# Reading the interface of a minibinder

Our starting design is a 65-residue minibinder that lays a helix and a strand against its target, a glutamine amidotransferase domain-containing protein from Candidatus Lokiarchaeota archaeon. Every structure and binding outcome here is computed, not measured.

Target sequence: MPILGICLCHQAIVEAFGEDESMEYVGKAKIGPMHGKESKVFHDQETILKDIPNPLQVIRYHSLSAKSDILPQDLKISATADDGTIMGVRHKQYPIEGLQFHPESIKMKPYGMKILKNFLEL

Starting design: MARRIRRIYRAAIRIFRDIRDGDLDRAKRSARRYFDRVDDLKRDVSDEDFRAFEFAHRLYVNFNQ

Here is the predicted structure of the unmutated complex.
């Protein structure tokens, strides 16, 4: 059952796979809130990110992010913004991925739709 | 609106925790419950409010895998 979570659903993935349910795995982004600001995202070019330009130009709309110092052990970082913010995660075993940015946005054309197409081919 | 969004967020967490627990059948039921709550929200709020929710809370699930 492949799953892709976007934005708050990406954050839900990070929280749900946390080993200690009393810990906060998602918190205020160190760089502060992002409201329609452009960033470069560096990624691993695997699975849903195959054949996607690296870096990828994205538009960010978030005030929370996954904390890099306590990321759940079953998740790996698949994408990172140039400011160090985790922008994507992938489960090491299950076909579950999260992206903090919005590939469905018209400002992500054509590569946002390619990411979604890669997901559908899993 | 905030309370409903929190409930939907927690329903999403339930899907992933069911997968973590190795119970795929329960995870599928939790996923259907999540989407039922999203459908309820879509019915109960304005189109503008639902588009704002959908922008922030998009979940793609392939049940046929």
């Amino acid at each position: 059952m492949p799953i892709l979570g976007i934005c708050l659903c990406h954050q839900a993935i990070v929280e749900a796979f946390g080993e200690d349910e009393s810990m906060e795995y998602v918190g205020k982004a160190k760089i502060g809130p992002m409201h329609g600001k452009e960033s470069k995202v560096f990624h691993d070019q695997e699975t849903i990110l195959k054949d996607i330009p690296n870096p990828l130009q994205v538009i960010r709309y978030h005030s929370l992010s996954a904390k890099s110092d306590i990321l759940p052990q079953d998740l790996k970082i698949s994408a990172t913004a140039d400011d160090g913010t985790i922008m994507g995660v992938r489960h090491k075993q299950y076909p579950i991925e999260g992206l903090q940015f919005h590939p469905e946005s018209i400002k992500m054309k054509p590569y946002g739709m390619k990411i979604l197409k890669n997901f559908l081919e899993l | 609106m905030a309370r409903r969004i929190r409930r939907i967020y927690r329903a999403a967490i339930r899907i992933f925790r069911d997968i973590r627990d190795g119970d795929l059948d329960r995870a599928k039921r939790s996923a259907r419950r999540y989407f039922d709550r999203v459908d309820d929200l879509k019915r109960d709020v304005s189109d503008e409010d639902f588009r704002a929710f959908e922008f922030a809370h998009r979940l793609y699930v392939n049940f046929n895998q």

The binder's first helix rests on a target helix, with binder Phe16 lodged among nonpolar side chains. Its strand pairs with the backbone of target Pro2, Leu4 and Ile6, while its third helix reaches target Leu8, Tyr61 and His102.

Each design alters the parent sequence, meaning the best one so far. Substituted residues always belong to the binder.

## The helices and the neighbouring strand

Take lysine in place of Arg17, which touches target Ala16, and phenylalanine in place of Leu59, which rests on target Ile3 and Cys9. Is this design predicted to hold the target as well as before?

Result: No, far less well. No reliable pose emerges, so contacts cannot explain why, though a ring may be too bulky for position 59.

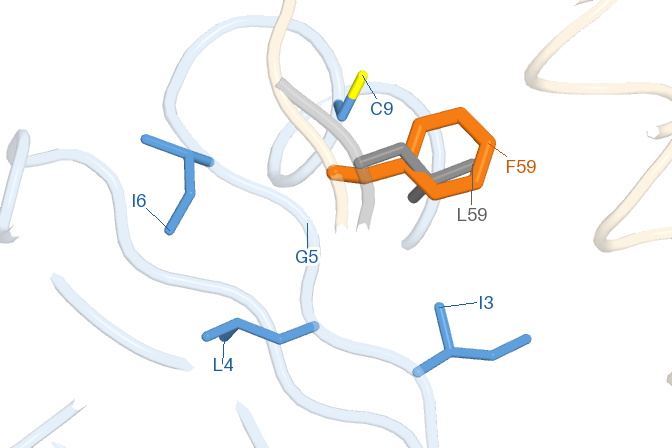
Phenylalanine in place of Leu59 near target Ile3 and Cys9, with the old side chain gray, the new one orange and the target's residues blue. These views use one predicted model apiece and draw its polar contacts as dashes; only those that persist from model to model count as bonds in the text.

Now put tyrosine in place of both Ile13, which touches target Ala12, Glu15 and Ala16, and Phe55, which lies against target Tyr61 and His102. Would you keep this design or drop it?

Result: Drop it; predicted binding suffers. Tyr55 preserves the old contacts, but Tyr13 misses target Ala12. A compact side chain may fit that helical face better, though either substitution could be responsible.

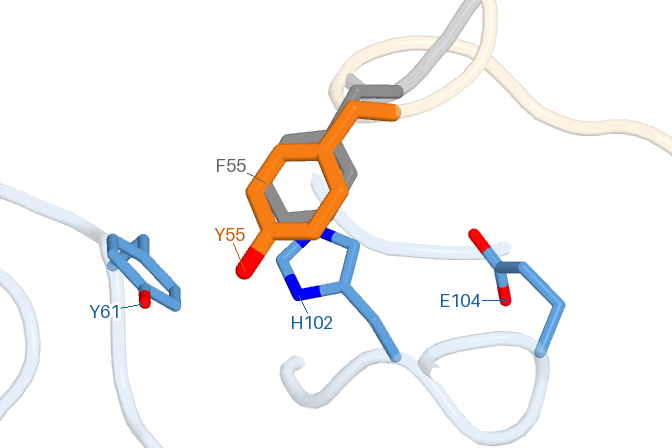
Tyrosine in place of Phe55, with target Tyr61, His102 and Glu104.

Consider phenylalanine in place of Ile19, which meets target Tyr94 and Ile96, and leucine in place of Tyr34, which grazes target Cys9. Which is predicted to bind more tightly, this design or the parent sequence?

Result: The parent sequence, by far. The new design has no dependable pose to inspect. Crowding at 19 or disturbed packing within the binder at 34 are possible causes.

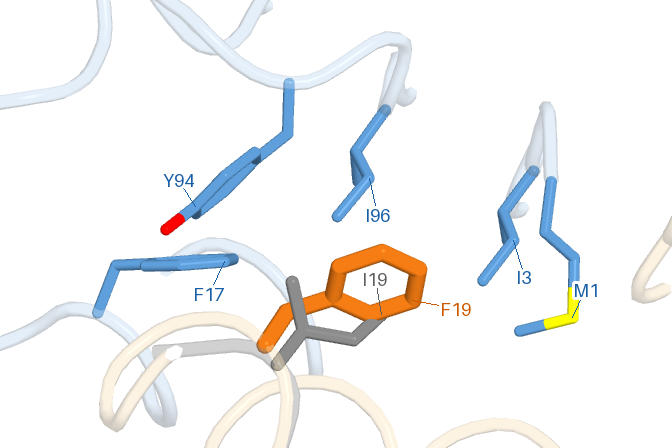
Phenylalanine in place of Ile19, with target Phe17, Tyr94 and Ile96.

Next come serine in place of Phe55, the ring against target Tyr61 and His102, and methionine in place of Phe63, on target Met1. Does the modelled grip hold up?

Result: No, it is much weaker. Met63 still reaches target Met1. Ser55 keeps its backbone hydrogen bond to target His102 but loses the ring's packing, which suggests that serine is too small here.

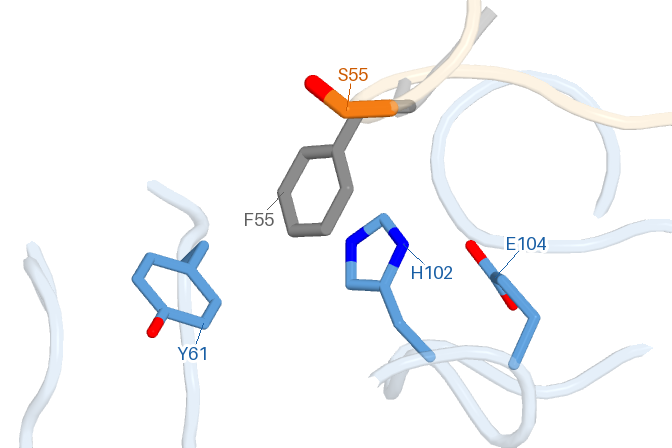
Serine in place of Phe55, with target Tyr61 and His102.

Try methionine in place of that same Phe55 and of Arg20, which touches target Phe17 and hydrogen-bonds to the backbone of target Ala16. Keep or drop?

Result: Drop it; computed binding weakens. Met20 still touches target Phe17 but cannot donate the hydrogen bond, and Met55 retains only its backbone bond. Nonpolar character alone may not replace a polar tip or a flat ring.

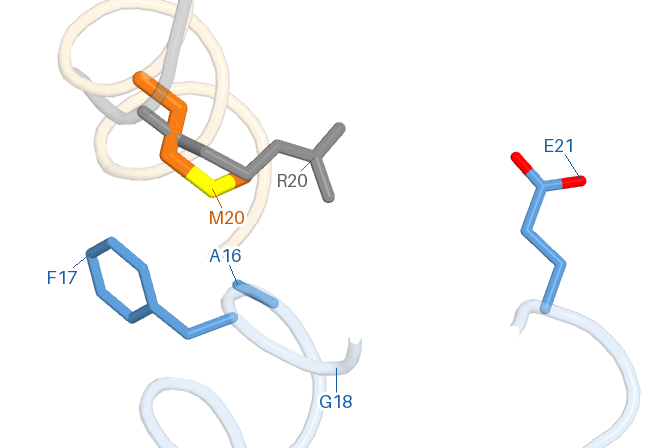
Methionine in place of Arg20, with target Ala16, Phe17 and Glu21.

Suppose we put asparagine in place of Ile13, on target Ala12, Glu15 and Ala16, and tyrosine in place of Phe55, on target Tyr61 and His102. Does this design or the parent sequence have the tighter predicted binding?

Result: The parent sequence, by a wide margin. Tyr55 again keeps its contacts, while Asn13 only brushes the two alanines. The earlier design with Tyr55 loses less, so a small polar residue at 13 seems costlier than a large aromatic one.

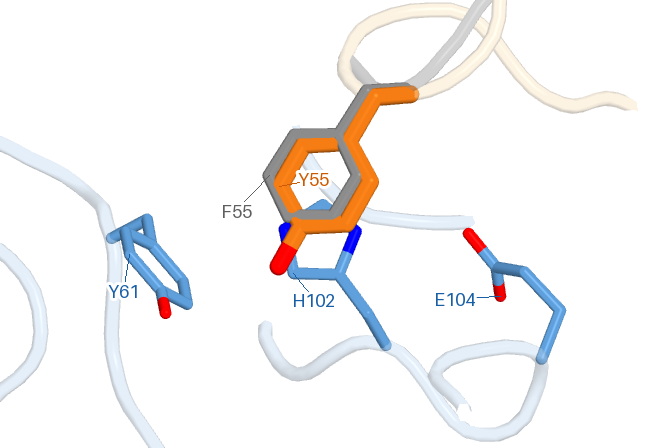
Tyrosine in place of Phe55, beside target Tyr61 and His102.

Take tyrosine in place of Phe16, which nestles among target Ile3, Ala12, Ile13, Ala16, Phe17 and Ile96. Add isoleucine in place of Gln65, which touches target Pro2 and hydrogen-bonds to the backbone of target Leu122. Is the predicted hold as good as before?

Result: No, it is far poorer. Tyr16 keeps its neighbours and adds a hydrogen bond to the backbone of target Cys9, while Ile65 loses its partners and just skims target Met1. Burying a hydroxyl may cost more than the bond repays, or the loosened tail may matter.

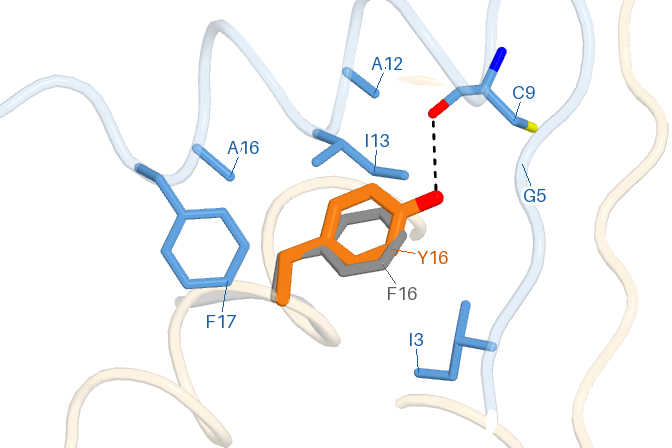
Tyrosine in place of Phe16, with target Ile3, Cys9, Ile13 and Phe17.

## Along the paired strand

Put valine in place of both His57, on target Leu8, and Arg58, which pairs with target Ile6 and forms a salt bridge to target Glu104. Would you keep this one?

Result: Drop it; expected binding declines. The valines preserve the contacts with target Leu8 and Ile6, backbone bond included. Val58 offers Glu104 neither reach nor charge, a plausible reason for the loss.

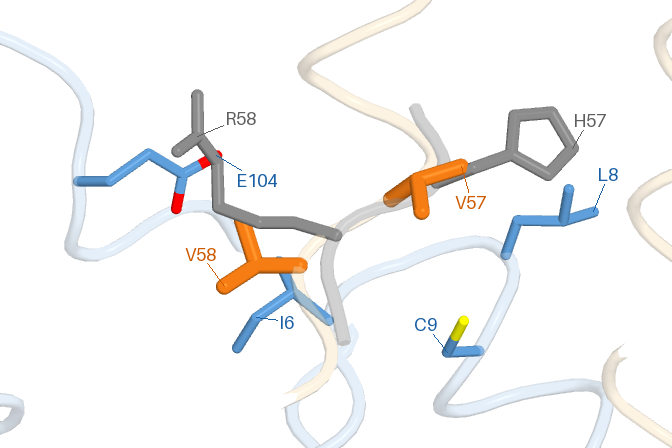
Valine in place of His57 and Arg58, with target Ile6, Leu8 and Glu104.

Consider serine in place of Arg17, on target Ala16, and arginine in place of Ala56, which touches target Leu8 and shares a backbone hydrogen bond with it. Which binds more tightly in the prediction, this design or the parent sequence?

Result: The parent sequence, by a long way. Neither new residue keeps a stable contact, and binder Ile13 loses target Glu15 and Ala16. The missing backbone bond at 56 may help unseat the binder.

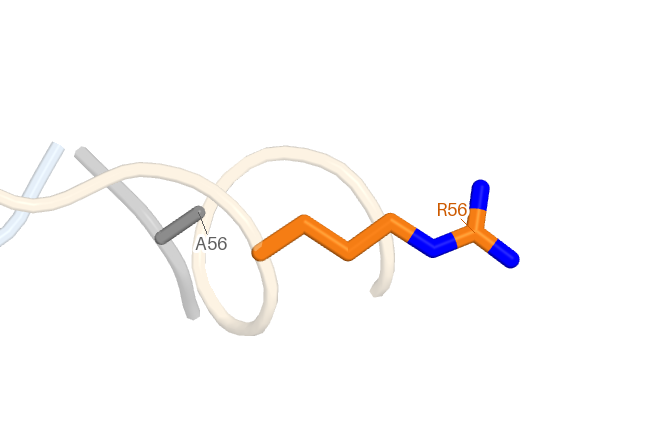
Arginine in place of Ala56, with the old binder laid onto the new pose and no target residue close enough to draw.

Now try methionine in place of Arg17, on target Ala16, and isoleucine in place of His57, on target Leu8. Does the modelled binder hold on as well?

Result: No, much less well, and its placement is too uncertain to explain why. Every design that replaces Arg17 fares badly, hinting that it matters, but each carries a second substitution.

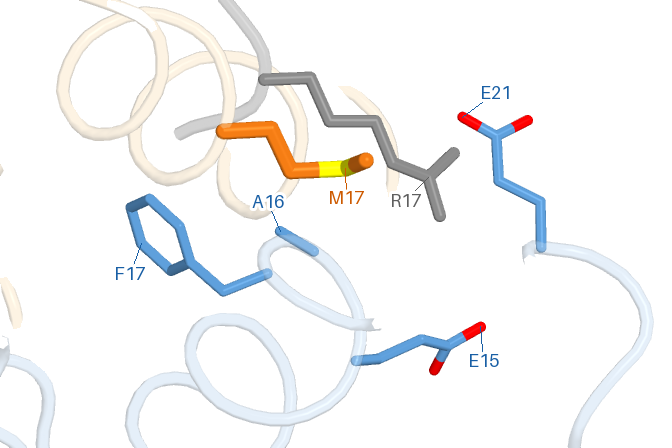
Methionine in place of Arg17, laid onto the earlier design's pose, with target Glu15, Ala16 and Glu21.

Next is methionine in place of Leu59, on target Ile3 and Cys9, with glutamine in place of Tyr60, which lies against target Leu4, Ile6, Leu116 and Phe119. Keep it or drop it?

Result: Drop it; predicted binding falls sharply. Met59 retains its partners. Gln60 keeps the backbone bond to target Leu4 but packs only against Phe119, probably leaving a nonpolar patch poorly covered.

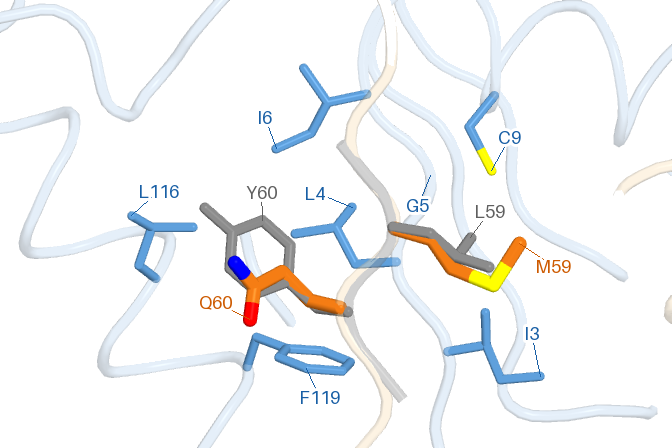
Glutamine in place of Tyr60 and methionine in place of Leu59, with target Ile3, Leu4, Leu116 and Phe119.

Take arginine in place of Leu24, which touches target Met1, and glutamine in place of Ala56, the backbone partner of target Leu8. Does the prediction favor this design or the parent sequence?

Result: This design, which becomes the parent sequence with both substitutions. Gln56 keeps the bond and packing with target Leu8, while Arg24 only grazes target Met1. These contacts do not explain the gain, and neither substitution can take sole credit.

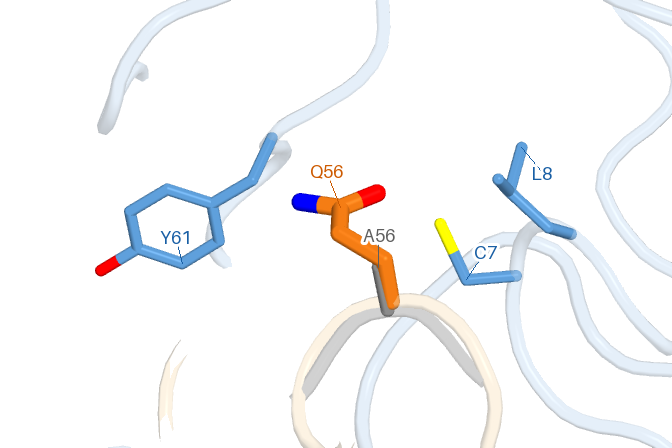
Glutamine in place of Ala56, with target Cys7, Leu8 and Tyr61.

## The nonpolar centre and its rim

Put leucine in place of Phe16, in its nonpolar pocket, and tryptophan in place of Arg20, which meets target Phe17 and the backbone of target Ala16. Is the predicted grip as firm as that of the new parent sequence?

Result: No, it is far weaker. Leu16 no longer reaches target Ala12, and Trp20 leans on target Ala16 and Phe17 without the hydrogen bond. An underfilled pocket and the lost bond may both contribute.

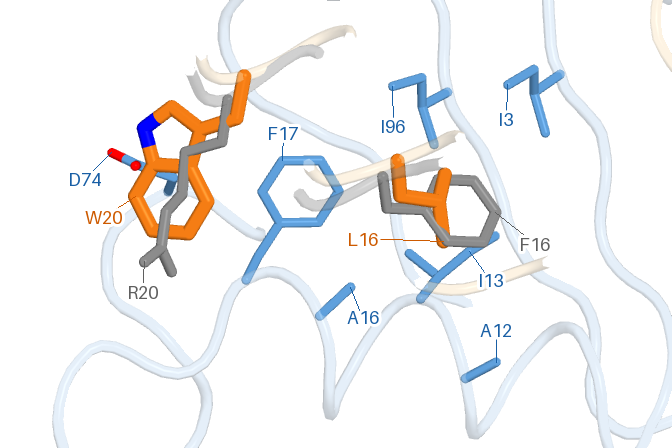
Leucine in place of Phe16 and tryptophan in place of Arg20, with target Ala12, Ala16 and Phe17.

Try asparagine in place of Arg58, which contacts target Ile6 and Glu104, and glutamate in place of Leu59, on target Ile3 and Cys9. Would you keep this design?

Result: Drop it; modelled binding suffers greatly and the pose shifts. Asn58 hydrogen-bonds to target Glu104 but loses its backbone pairing, and Glu59 scarcely reaches target Cys9. A charge facing this nonpolar surface probably disrupts the strand's fit.

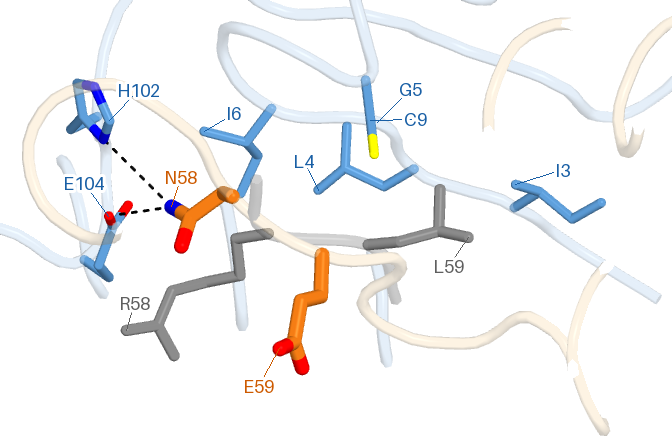
Asparagine in place of Arg58 and glutamate in place of Leu59, with target Ile3, Ile6, Cys9 and Glu104.

Consider leucine in place of Glu54, which has no lasting target contact, and methionine in place of His57, on target Leu8. Which is expected to bind more tightly, this design or the parent sequence?

Result: This design, and both substitutions carry forward. Met57 spans target Leu8 and Cys9, Leu54 brushes target Glu104, and binder Tyr9 gains contact with target Leu8. Better nonpolar packing may help, as may removing a negative charge near Glu104.

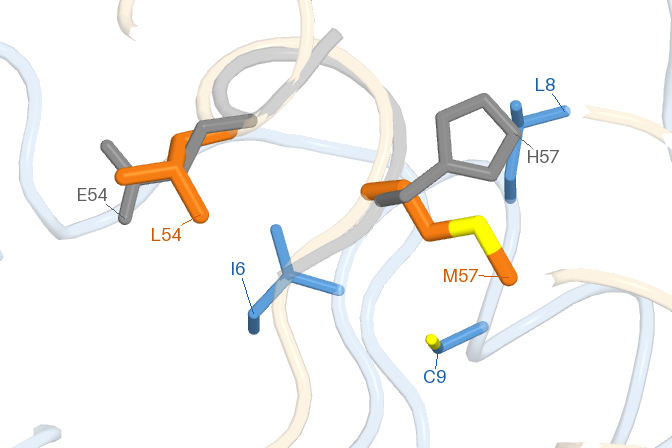
Methionine in place of His57 and leucine in place of Glu54, with target Ile6, Leu8 and Cys9.

Take aspartate in place of Tyr9, which lies across target Leu8, Gln11 and Ala12 and hydrogen-bonds to target Glu15. Add histidine in place of Phe55, on target Tyr61 and His102. Does the computed hold stay as strong?

Result: No, it weakens greatly. His55 retains the old contacts, but Asp9 only skims target Leu8 and Ala12. Aspartate is probably too short, and target Glu15 may repel it.

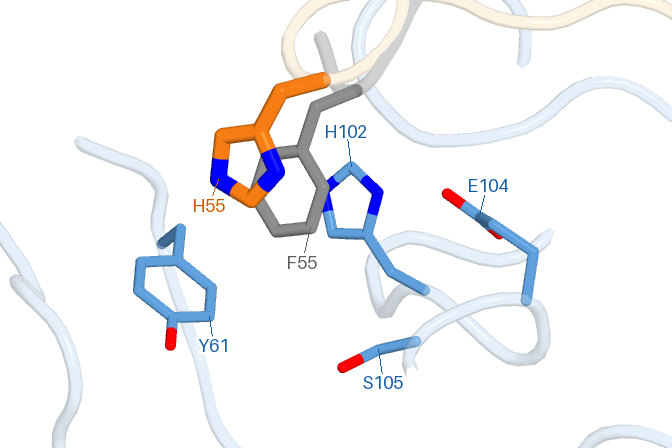
Histidine in place of Phe55, with target Tyr61, His102 and Glu104.

## The whole interface

The best design has arginine in place of Leu24, leucine in place of Glu54, glutamine in place of Ala56 and methionine in place of His57. It is predicted to bind far better than the starting design, with a confidently modelled interface.

Final design: MARRIRRIYRAAIRIFRDIRDGDRDRAKRSARRYFDRVDDLKRDVSDEDFRAFLFQMRLYVNFNQ

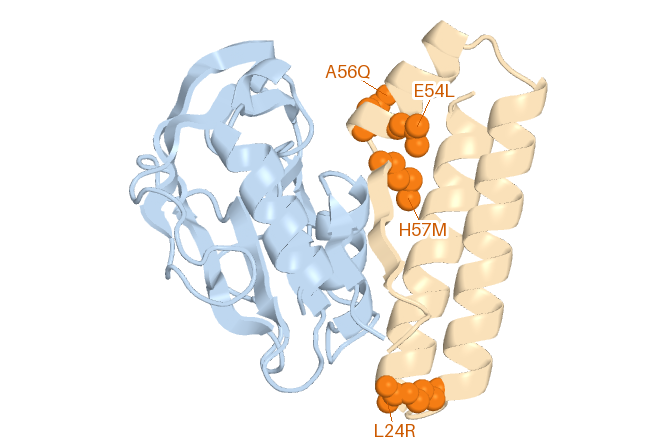
The whole final complex, with the target pale blue, the binder pale orange and the side chains that differ from the start as orange spheres.

So what does this target want? Because substitutions come in pairs, lessons about single positions remain inferences. On the binder's first helix, the predictions favor aromatic Tyr9 and Phe16, compact nonpolar Ile13 and Ile19, and arginines at 17 and 20. In the final model, Arg20 also forms a salt bridge with target Glu21.

Along the third helix and strand, they favor intact backbone pairing at binder positions 56, 58, 60 and 62. Around it, they favor Phe55 against target Tyr61 and His102, nonpolar Met57 and Leu59 beside target Cys9, and Tyr60 over the patch around target Leu116 and Phe119. Near target Glu104, a positive Arg58 and an uncharged residue at 54 appear suitable.

The predictions disfavor designs that shrink the binder's aromatic side chains at 9, 16, 55 or 60, put small polar or acidic groups on the target's nonpolar surfaces, or break the backbone pairing.